# Nanobody edits against an Immunity protein 35 domain-containing protein

Target, from Streptosporangiaceae: MNSLMEAAVALQRHQREQRDILALTRLHAALLARGLRAEWRDNNSALLVRGPNPGLPVLVTISYGGSHYCWHDDDHRHPTGDPEGAVRALADFLGR

Starting nanobody, numbered sequentially along the chain: QVQLVQSGGGLVQAGGSLRLSCAASVRISDFLSMGWYRQAPGKQRELVADIVLDGDIIYADSGKGRFTISRDNAKNTVYLQMNRLKPEDTAVYYCHALYINGPITDAWGQGTQVTVSS

In silico complex, binder last:
């Protein structure tokens, strides 16, 4: 593996990581705008989200090549293009 | 350590306008986001508005339609324009930034009092 190929692989990994962090940053702000709390976890790769009611928080990650927020063992997913919709789905999941 | 220095604020009659400013000690293009929070007496600090590095903006419902967040990268400054102010907007307003320093880390401004009289 030559050094040019190594640099191309590292750049692609960085770009994917930055894409995912920005998607989570949008979700983080949208959660706070609705009065929910979120904490960064797993080396900036996940958000731990707490609902309005007592109960266990849920870990939200990015999956499907950056296209979805995912939680609860990937049983729940929502497009990253719609962070406000993801907040509504998360609030409903955490409110039951 | 990142420093956020706020200016603006003060006393204004209901219906009036104020513009808050927040200057950063580093390039704001290095932040994941910058935004504004507020805390009224006896209440928890709440998000008002946030602008993400890629330009997406999130507003809380309380100021939506009346408040506008913007940034000027050349001046390392983020702004909050507050129009049609109500007594319910009375609070200490805090500038906030998220940045990567190993973990994602918060920075906070010193706070600026906004008082809206009826």
């Amino acid at each position: 593996m030559n050094s040019l190929m190594e640099a191309a692989v590292a750049l692609q990994r960085h770009q994917r990581e930055q894409r995912d962090i920005l998607a989570l940053t949008r979700l983080h702000a949208a959660l706070l705008a609705r009065g929910l709390r979120a904490e960064w976890r797993d080396n900036n790769s996940a958000l731990l989200v707490r609902g309005p009611n007592p109960g266990l928080p849920v870990l939200v990650t990015i999956s499907y090549g950056g296209s979805h927020y995912c939680w609860h063992d990937d049983d729940h997913r929502h497009p990253t293009g719609d962070p406000e919709g993801a907040v509504r789905a998360l609030a409903d999941f955490l409110g039951r | 350590q990142v420093q956020l220095v706020q200016s603006g604020g003060g006393l204004v009659q209901a219906g009036g306008s104020l513009r808050l400013s927040c200057a950063a000690s580093v390039r704001i293009s290095d932040f994941l986001s910058m935004g504004w929070y507020r805390q009224a007496p006896g209440k928890q600090r709440e998000l008002v508005a946030d602008i993400v590095l890629d330009g997406d903006i999130i507003y809380a419902d309380s100021g939506k339609g009346r408040f506008t967040i913007s940034r000027d990268n050349a001046k390392n400054t983020v702004y909050l324009q507050m129009n049609r102010l109500k007594p319910e907007d009375t609070a200490v307003y805090y500038c906030h930034a998220l940045y990567i320093n190993g973990p994602i880390t918060d920075a906070w401004g010193q706070g600026t009092q906004v008082t809206v009289s009826s």

Nothing here was made or tested, so all structures and binding effects are predictions.

## 1. Y99F

The binder's Tyr99, in CDR3, has no lasting contact with the target. Quick pass on Y99F: it is predicted to help binding, and becomes the reference. Phe99 doesn't engage the target either, so the contacts don't explain why dropping the hydroxyl helps.

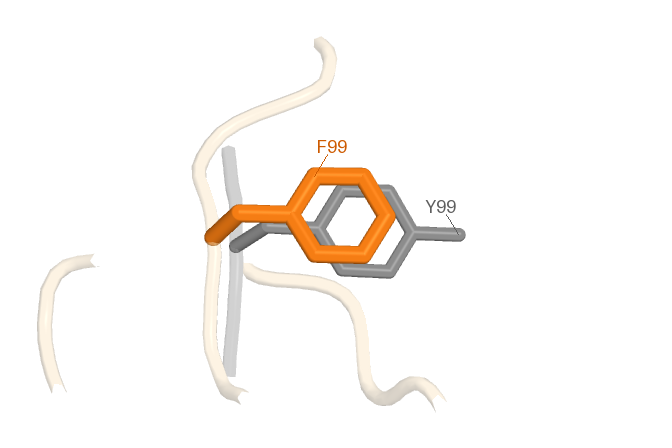
Y99F with no target residue close enough to draw; close-ups show old side chains gray, new ones orange and target residues blue. Here and below, any dashes link polar atoms that lie close in one sampled model; some don't hold up in repeat predictions, and the text doesn't count them.

## 2. S33R/D54W/I58R

Ser33 in CDR1 grazes target Thr25. In CDR2, Asp54 forms a salt bridge with target Arg26, and Ile58 rests on target Ala29. This variant is expected to lose much of its affinity and is dropped. No reliable pose emerges. Removing an acid and adding arginines near Arg26 may be a poor charge match.

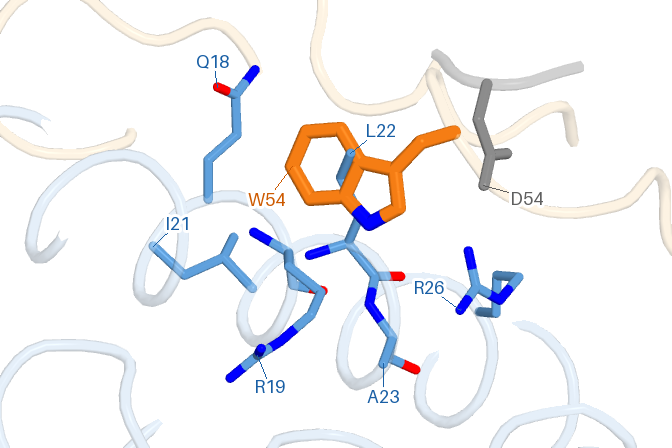
D54W laid onto the reference pose, near target Leu22 and Arg26.

## 3. I104V

Ile104 in CDR3 leans on target Trp40 and Asn44, hydrogen-bonding to the latter through the backbone. Swap in I104V and predicted binding stays about level, so the reference stands. Valine keeps these contacts, suggesting that isoleucine's extra carbon is dispensable.

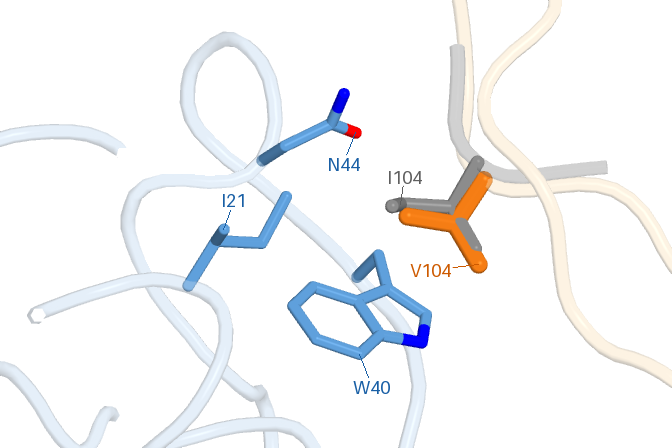
I104V with target Ile21, Trp40 and Asn44.

## 4. S33K/D54W

Again, Ser33 brushes target Thr25 and Asp54 pairs with Arg26. S33K/D54W looks very harmful to predicted binding and is discarded. The binder finds no dependable pose even with Ile58 intact. The lost salt bridge or crowding at position 33 could be responsible, as both also apply to mutant 2.

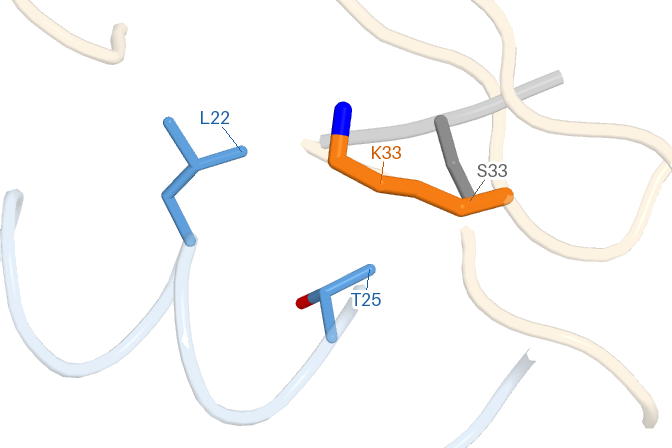
S33K with target Leu22 and Thr25.

## 5. L32Q

The binder's Leu32, in CDR1, sits against target Ile21. The L32Q variant is predicted to lose a lot of affinity, so leucine stays. Gln32 still meets Ile21 and adds packing and a hydrogen bond with Thr25, while binder Ile100 reaches Ile21. More contacts need not help: a polar amide probably suits this greasy spot badly.

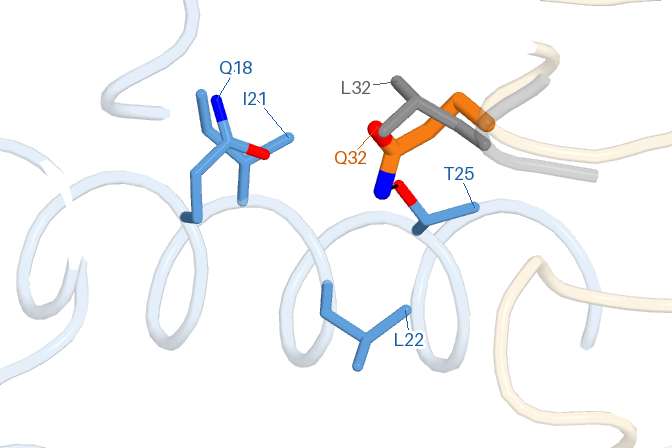
L32Q with target Gln18, Ile21, Leu22 and Thr25.

## 6. L98K/I100V/I104V

In CDR3, Leu98 skims target Thr25 and Trp40, Ile100 skims Ile21 and Asn44, and Ile104 holds Trp40 and Asn44. Swap these in and you get a stronger predicted binder, the new reference. Lys98 lies along Thr25 and hydrogen-bonds to target His28, while both valines keep the old contacts. Since I104V alone was neutral, lysine's long chain and polar tip are a likely source of the gain, though I100V may contribute.

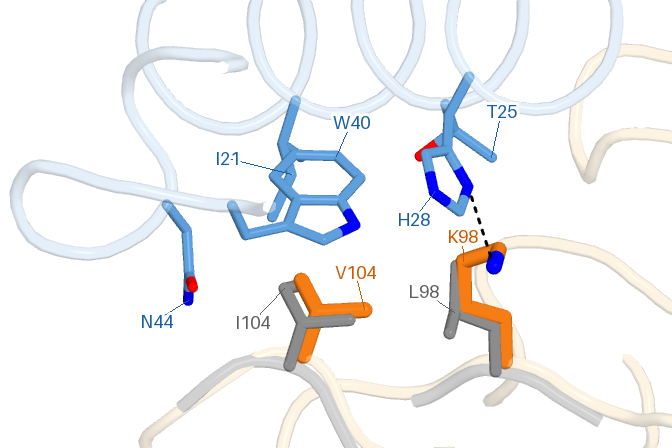
I104V and L98K with target Thr25, His28, Trp40 and Asn44.

## 7. D54E/D56M

Both CDR2 aspartates form salt bridges with target Arg26, and Asp56 also nestles against it. Quick pass on D54E/D56M: it appears to hurt modelled binding and isn't kept. Glu54 preserves its bridge, Met56 touches Arg26 and Pro83 without one, and binder Val100 settles onto Ile21. The longer side chains may fit less comfortably around the arginine.

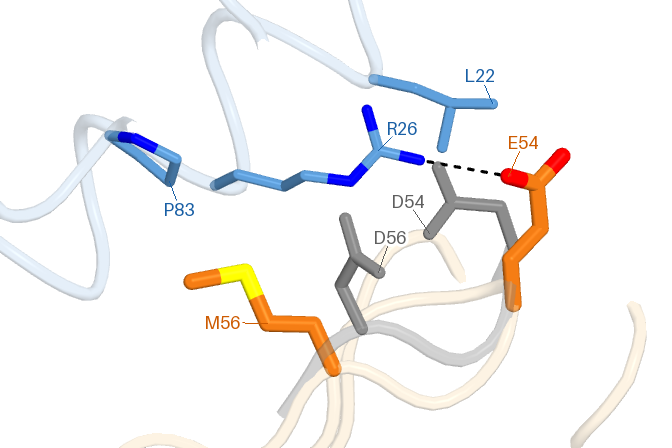
D56M and D54E with target Leu22, Arg26 and Pro83.

## 8. D56T/I58F

Asp56 is paired with target Arg26, while Ile58 now covers Ala29 and Ala30. The D56T/I58F variant is expected to gain affinity and takes over as the reference. Thr56 stays against Arg26 without a salt bridge, so that bridge is evidently not essential. Phe58 keeps both alanines and extends to target Arg26, Pro83 and Glu84. Either edit could account for the gain.

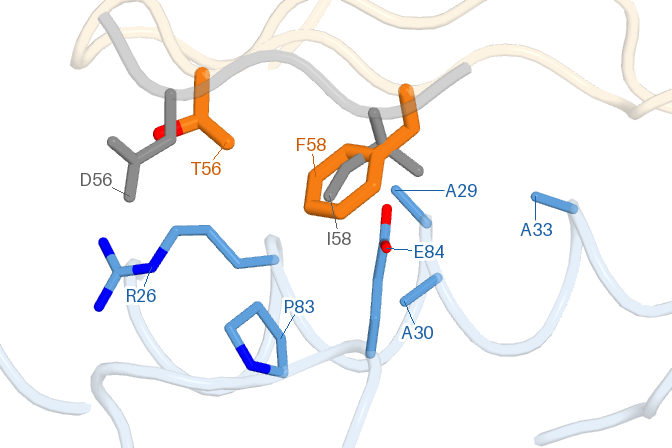
I58F and D56T with target Arg26, Ala29, Ala30, Pro83 and Glu84.

## 9. L32H/V52L/T56E

Binder Leu32 contacts target Ile21, Val52 in CDR2 contacts Thr25 and Arg26, and Thr56 contacts Arg26. With these swaps the binder ends up far weaker in the prediction, and the reference holds. There is no trustworthy pose to inspect. A polar residue at 32 echoes L32Q, but the larger side chains at 52 and 56 are also suspects.

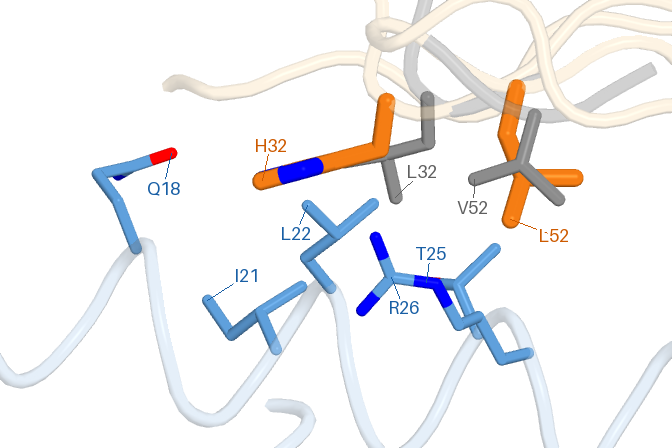
V52L and L32H with target Ile21, Leu22, Thr25 and Arg26.

## 10. Y59T/G102T

Tyr59 in CDR2 just reaches target Ala33, and Gly102 in CDR3 makes a backbone hydrogen bond to Asn44. Y59T/G102T seems to hurt predicted binding badly and is set aside. Thr59 loses touch, and Thr102 trades its bond for contact with target Asn43. Binder Asn101 bonds to Asn44 instead, and Lys98 shifts from Thr25 toward His28. Replacing flexible glycine may reshape the loop.

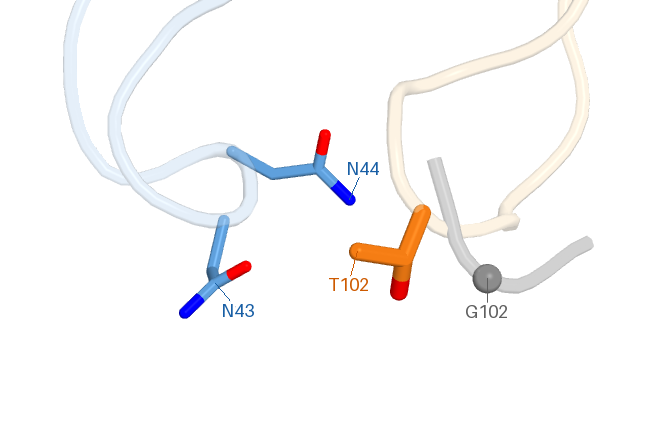
G102T with target Asn43 and Asn44.

## 11. V52W/L53Y/K98R

Val52 sits on target Thr25 and Arg26, Leu53 on Leu22, and Lys98 spans Thr25 and His28. This variant is predicted to lose affinity heavily and goes no further. No convincing pose is found. All three replacements are bigger, and may simply not fit against the target's helix.

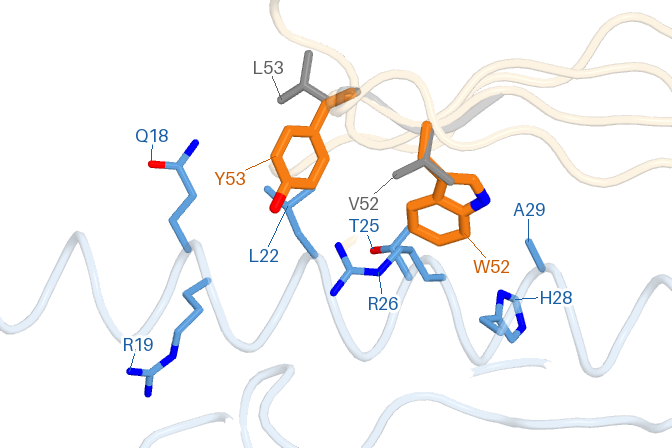
V52W and L53Y laid onto the reference pose, near target Leu22, Thr25, Arg26 and Ala29.

## 12. I57K/F58I

Ile57 in CDR2 has no stable target contact, while Phe58 spreads over target Arg26, Ala29, Ala30, Pro83 and Glu84. Swap in I57K/F58I and computed binding strengthens, giving a new reference. Lys57 stays off the target and Ile58 keeps only the alanines, but framework residues Leu47 and Ala60 pick up target Ala29 and Ala33, respectively. The binder may seat more closely, or lysine may suit an exposed position. Either way, the ring's wider reach isn't required.

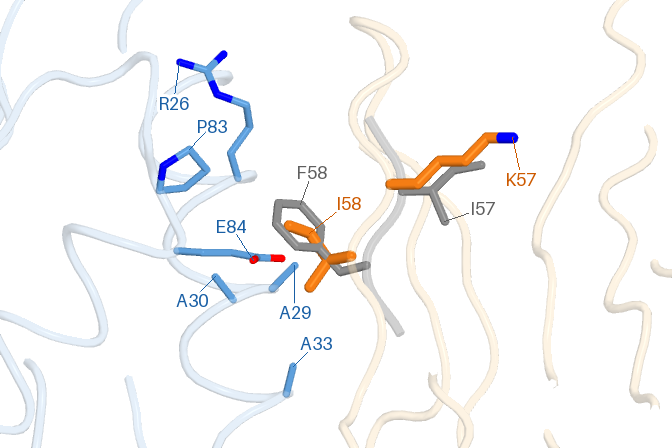
F58I and I57K with target Arg26, Ala29, Ala30, Pro83 and Glu84.

## 13. T56L/V104N

Thr56 touches target Arg26, and Val104 has the Trp40 contact and Asn44 backbone bond. Quick pass on T56L/V104N: predicted binding suffers greatly, so neither edit stays. Leu56 still meets Arg26, but Asn104 only grazes its partners. Both it and Gly102 lose their Asn44 bonds, and Lys98 leaves Thr25 and His28 for Trp40. A polar residue at 104 probably unseats CDR3, outweighing small contact gains elsewhere.

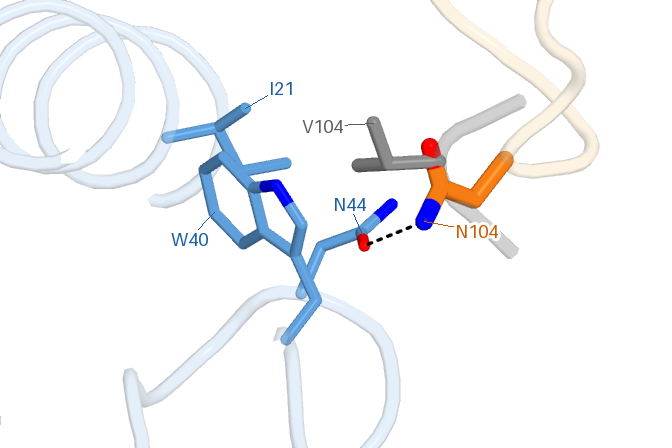
V104N with target Ile21, Trp40 and Asn44.

## 14. K98L/P103K/V104P

Lys98 engages target Thr25 and His28, Pro103 brushes Asn44, and Val104 holds Trp40 and Asn44. The variant is expected to shed much of its affinity and is not adopted. Leu98 cannot bond to His28, and Lys103 remains marginal. Pro104 keeps the packing, but the Asn44 bonds from both 102 and 104 vanish. Proline's lack of a backbone NH plausibly contributes.

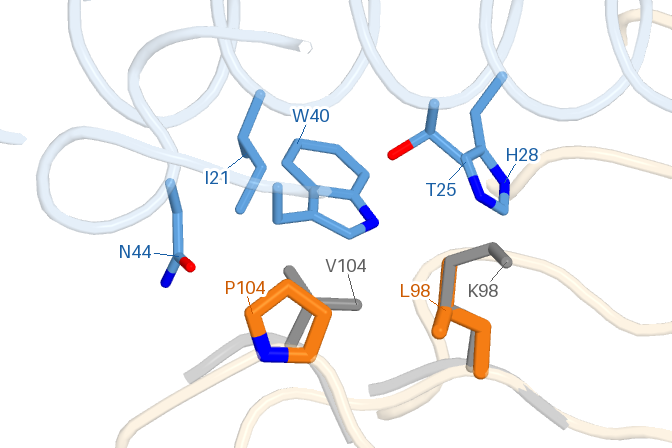
V104P and K98L with target Thr25, His28, Trp40 and Asn44.

## 15. T56D/P103Y

Thr56 lies against target Arg26, and Pro103 is at the fringe of Asn44. Put in T56D/P103Y and the modelled binder is weaker, leaving the reference unchanged. Asp56 restores the salt bridge and Tyr103 hardly engages. Binder Tyr37 gains target Leu32, while Ile58 loses Ala30. The bridge may not repay that shift or the loss of proline's rigidity.

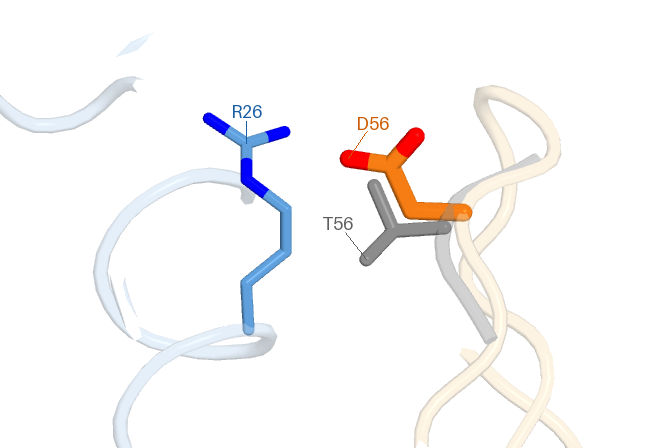
T56D with target Arg26.

## 16. I58F/G102D

Ile58 covers target Ala29 and Ala30, and Gly102 bonds to Asn44. I58F/G102D appears very damaging to predicted binding and is rejected. Phe58 adds Arg26, but Asp102 disengages, and amid other shifts binder Leu53, Thr56 and Ala60 lose their contacts. Phe58 was tolerated in mutant 8, so suspicion falls on replacing the glycine.

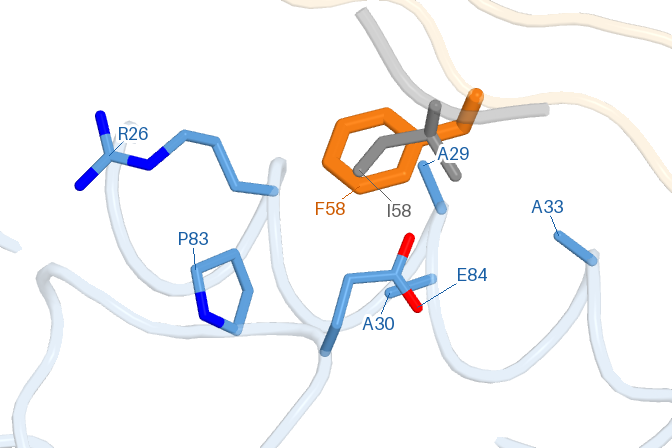
I58F with target Arg26, Ala29 and Ala30.

## 17. L32I

Binder Leu32 rests on target Ile21. The L32I variant is predicted to keep about the same affinity, so the reference stays. Ile32 touches both Ile21 and Leu22, and binder Tyr37 meets the target's Leu32. Set beside L32Q, this suggests that hydrophobicity matters more here than exact branching.

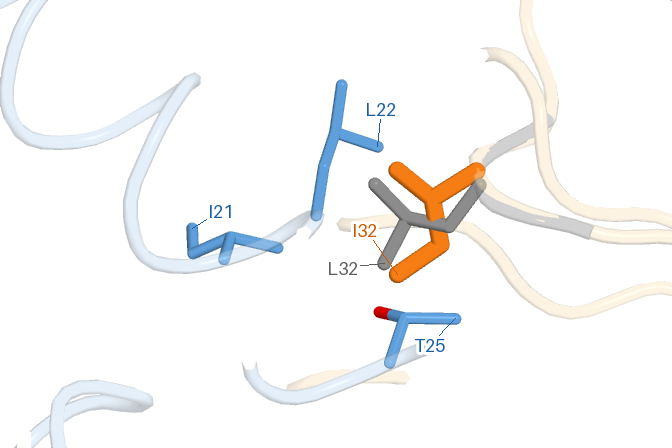
L32I with target Ile21, Leu22 and Thr25.

## 18. S33T/T56S

Ser33 lightly touches target Thr25, and Thr56 leans on Arg26. Swap in S33T/T56S and you get a much weaker predicted binder, which is not kept. Thr33 remains peripheral and Ser56 scarcely reaches Arg26. Binder Val52 and Lys98 both lose Thr25, and Ile58 loses Ala30. An added methyl at 33 may crowd the interface, or the missing one at 56 may loosen it.

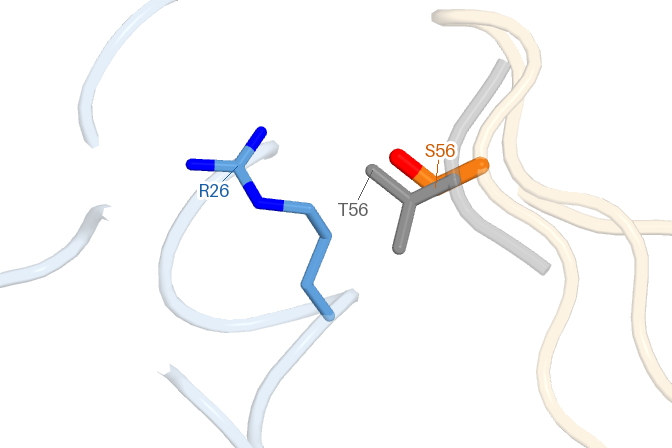
T56S with target Arg26.

## What the predictions favor

The best design overall is mutant 12, carrying D56T/I57K/L98K/Y99F/I100V/I104V. It has a confidently modelled interface and is predicted to bind far better than the start.

Final sequence: QVQLVQSGGGLVQAGGSLRLSCAASVRISDFLSMGWYRQAPGKQRELVADIVLDGTKIYADSGKGRFTISRDNAKNTVYLQMNRLKPEDTAVYYCHAKFVNGPVTDAWGQGTQVTVSS

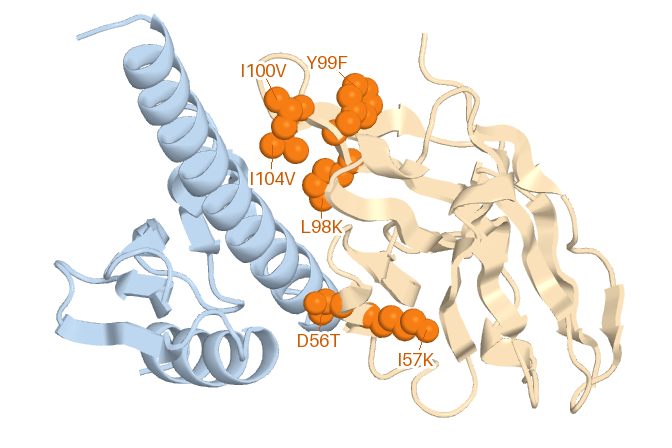
The final complex, target pale blue and binder pale orange, with side chains that differ from the start as orange spheres.

Along the target's helix, the predictions favor modest hydrophobic side chains: binder Leu or Ile at 32 against target Ile21, Leu53 against Leu22, Val52 against Thr25 and Arg26, and Ile58 over Ala29 and Ala30. Binder Leu47, Asp50 and Ala60, never edited, cover the stretch from target Ala29 to Ala33. Around target Arg26, the favored pairing is Asp54 for the salt bridge and Thr56 for packing.

In CDR3, they favor Lys98 reaching target Thr25 and His28, Gly102 making its backbone bond to Asn44, and Val or Ile at 104 meeting Trp40 while also bonding to Asn44.

They disfavor a polar residue at binder position 32. With less certainty, since these edits came in groups, they also argue against enlarging Ser33 or Val52, tryptophan at 54, replacing Gly102, and asparagine or proline at 104. Extra contacts or an extra salt bridge do not by themselves mean better predicted binding.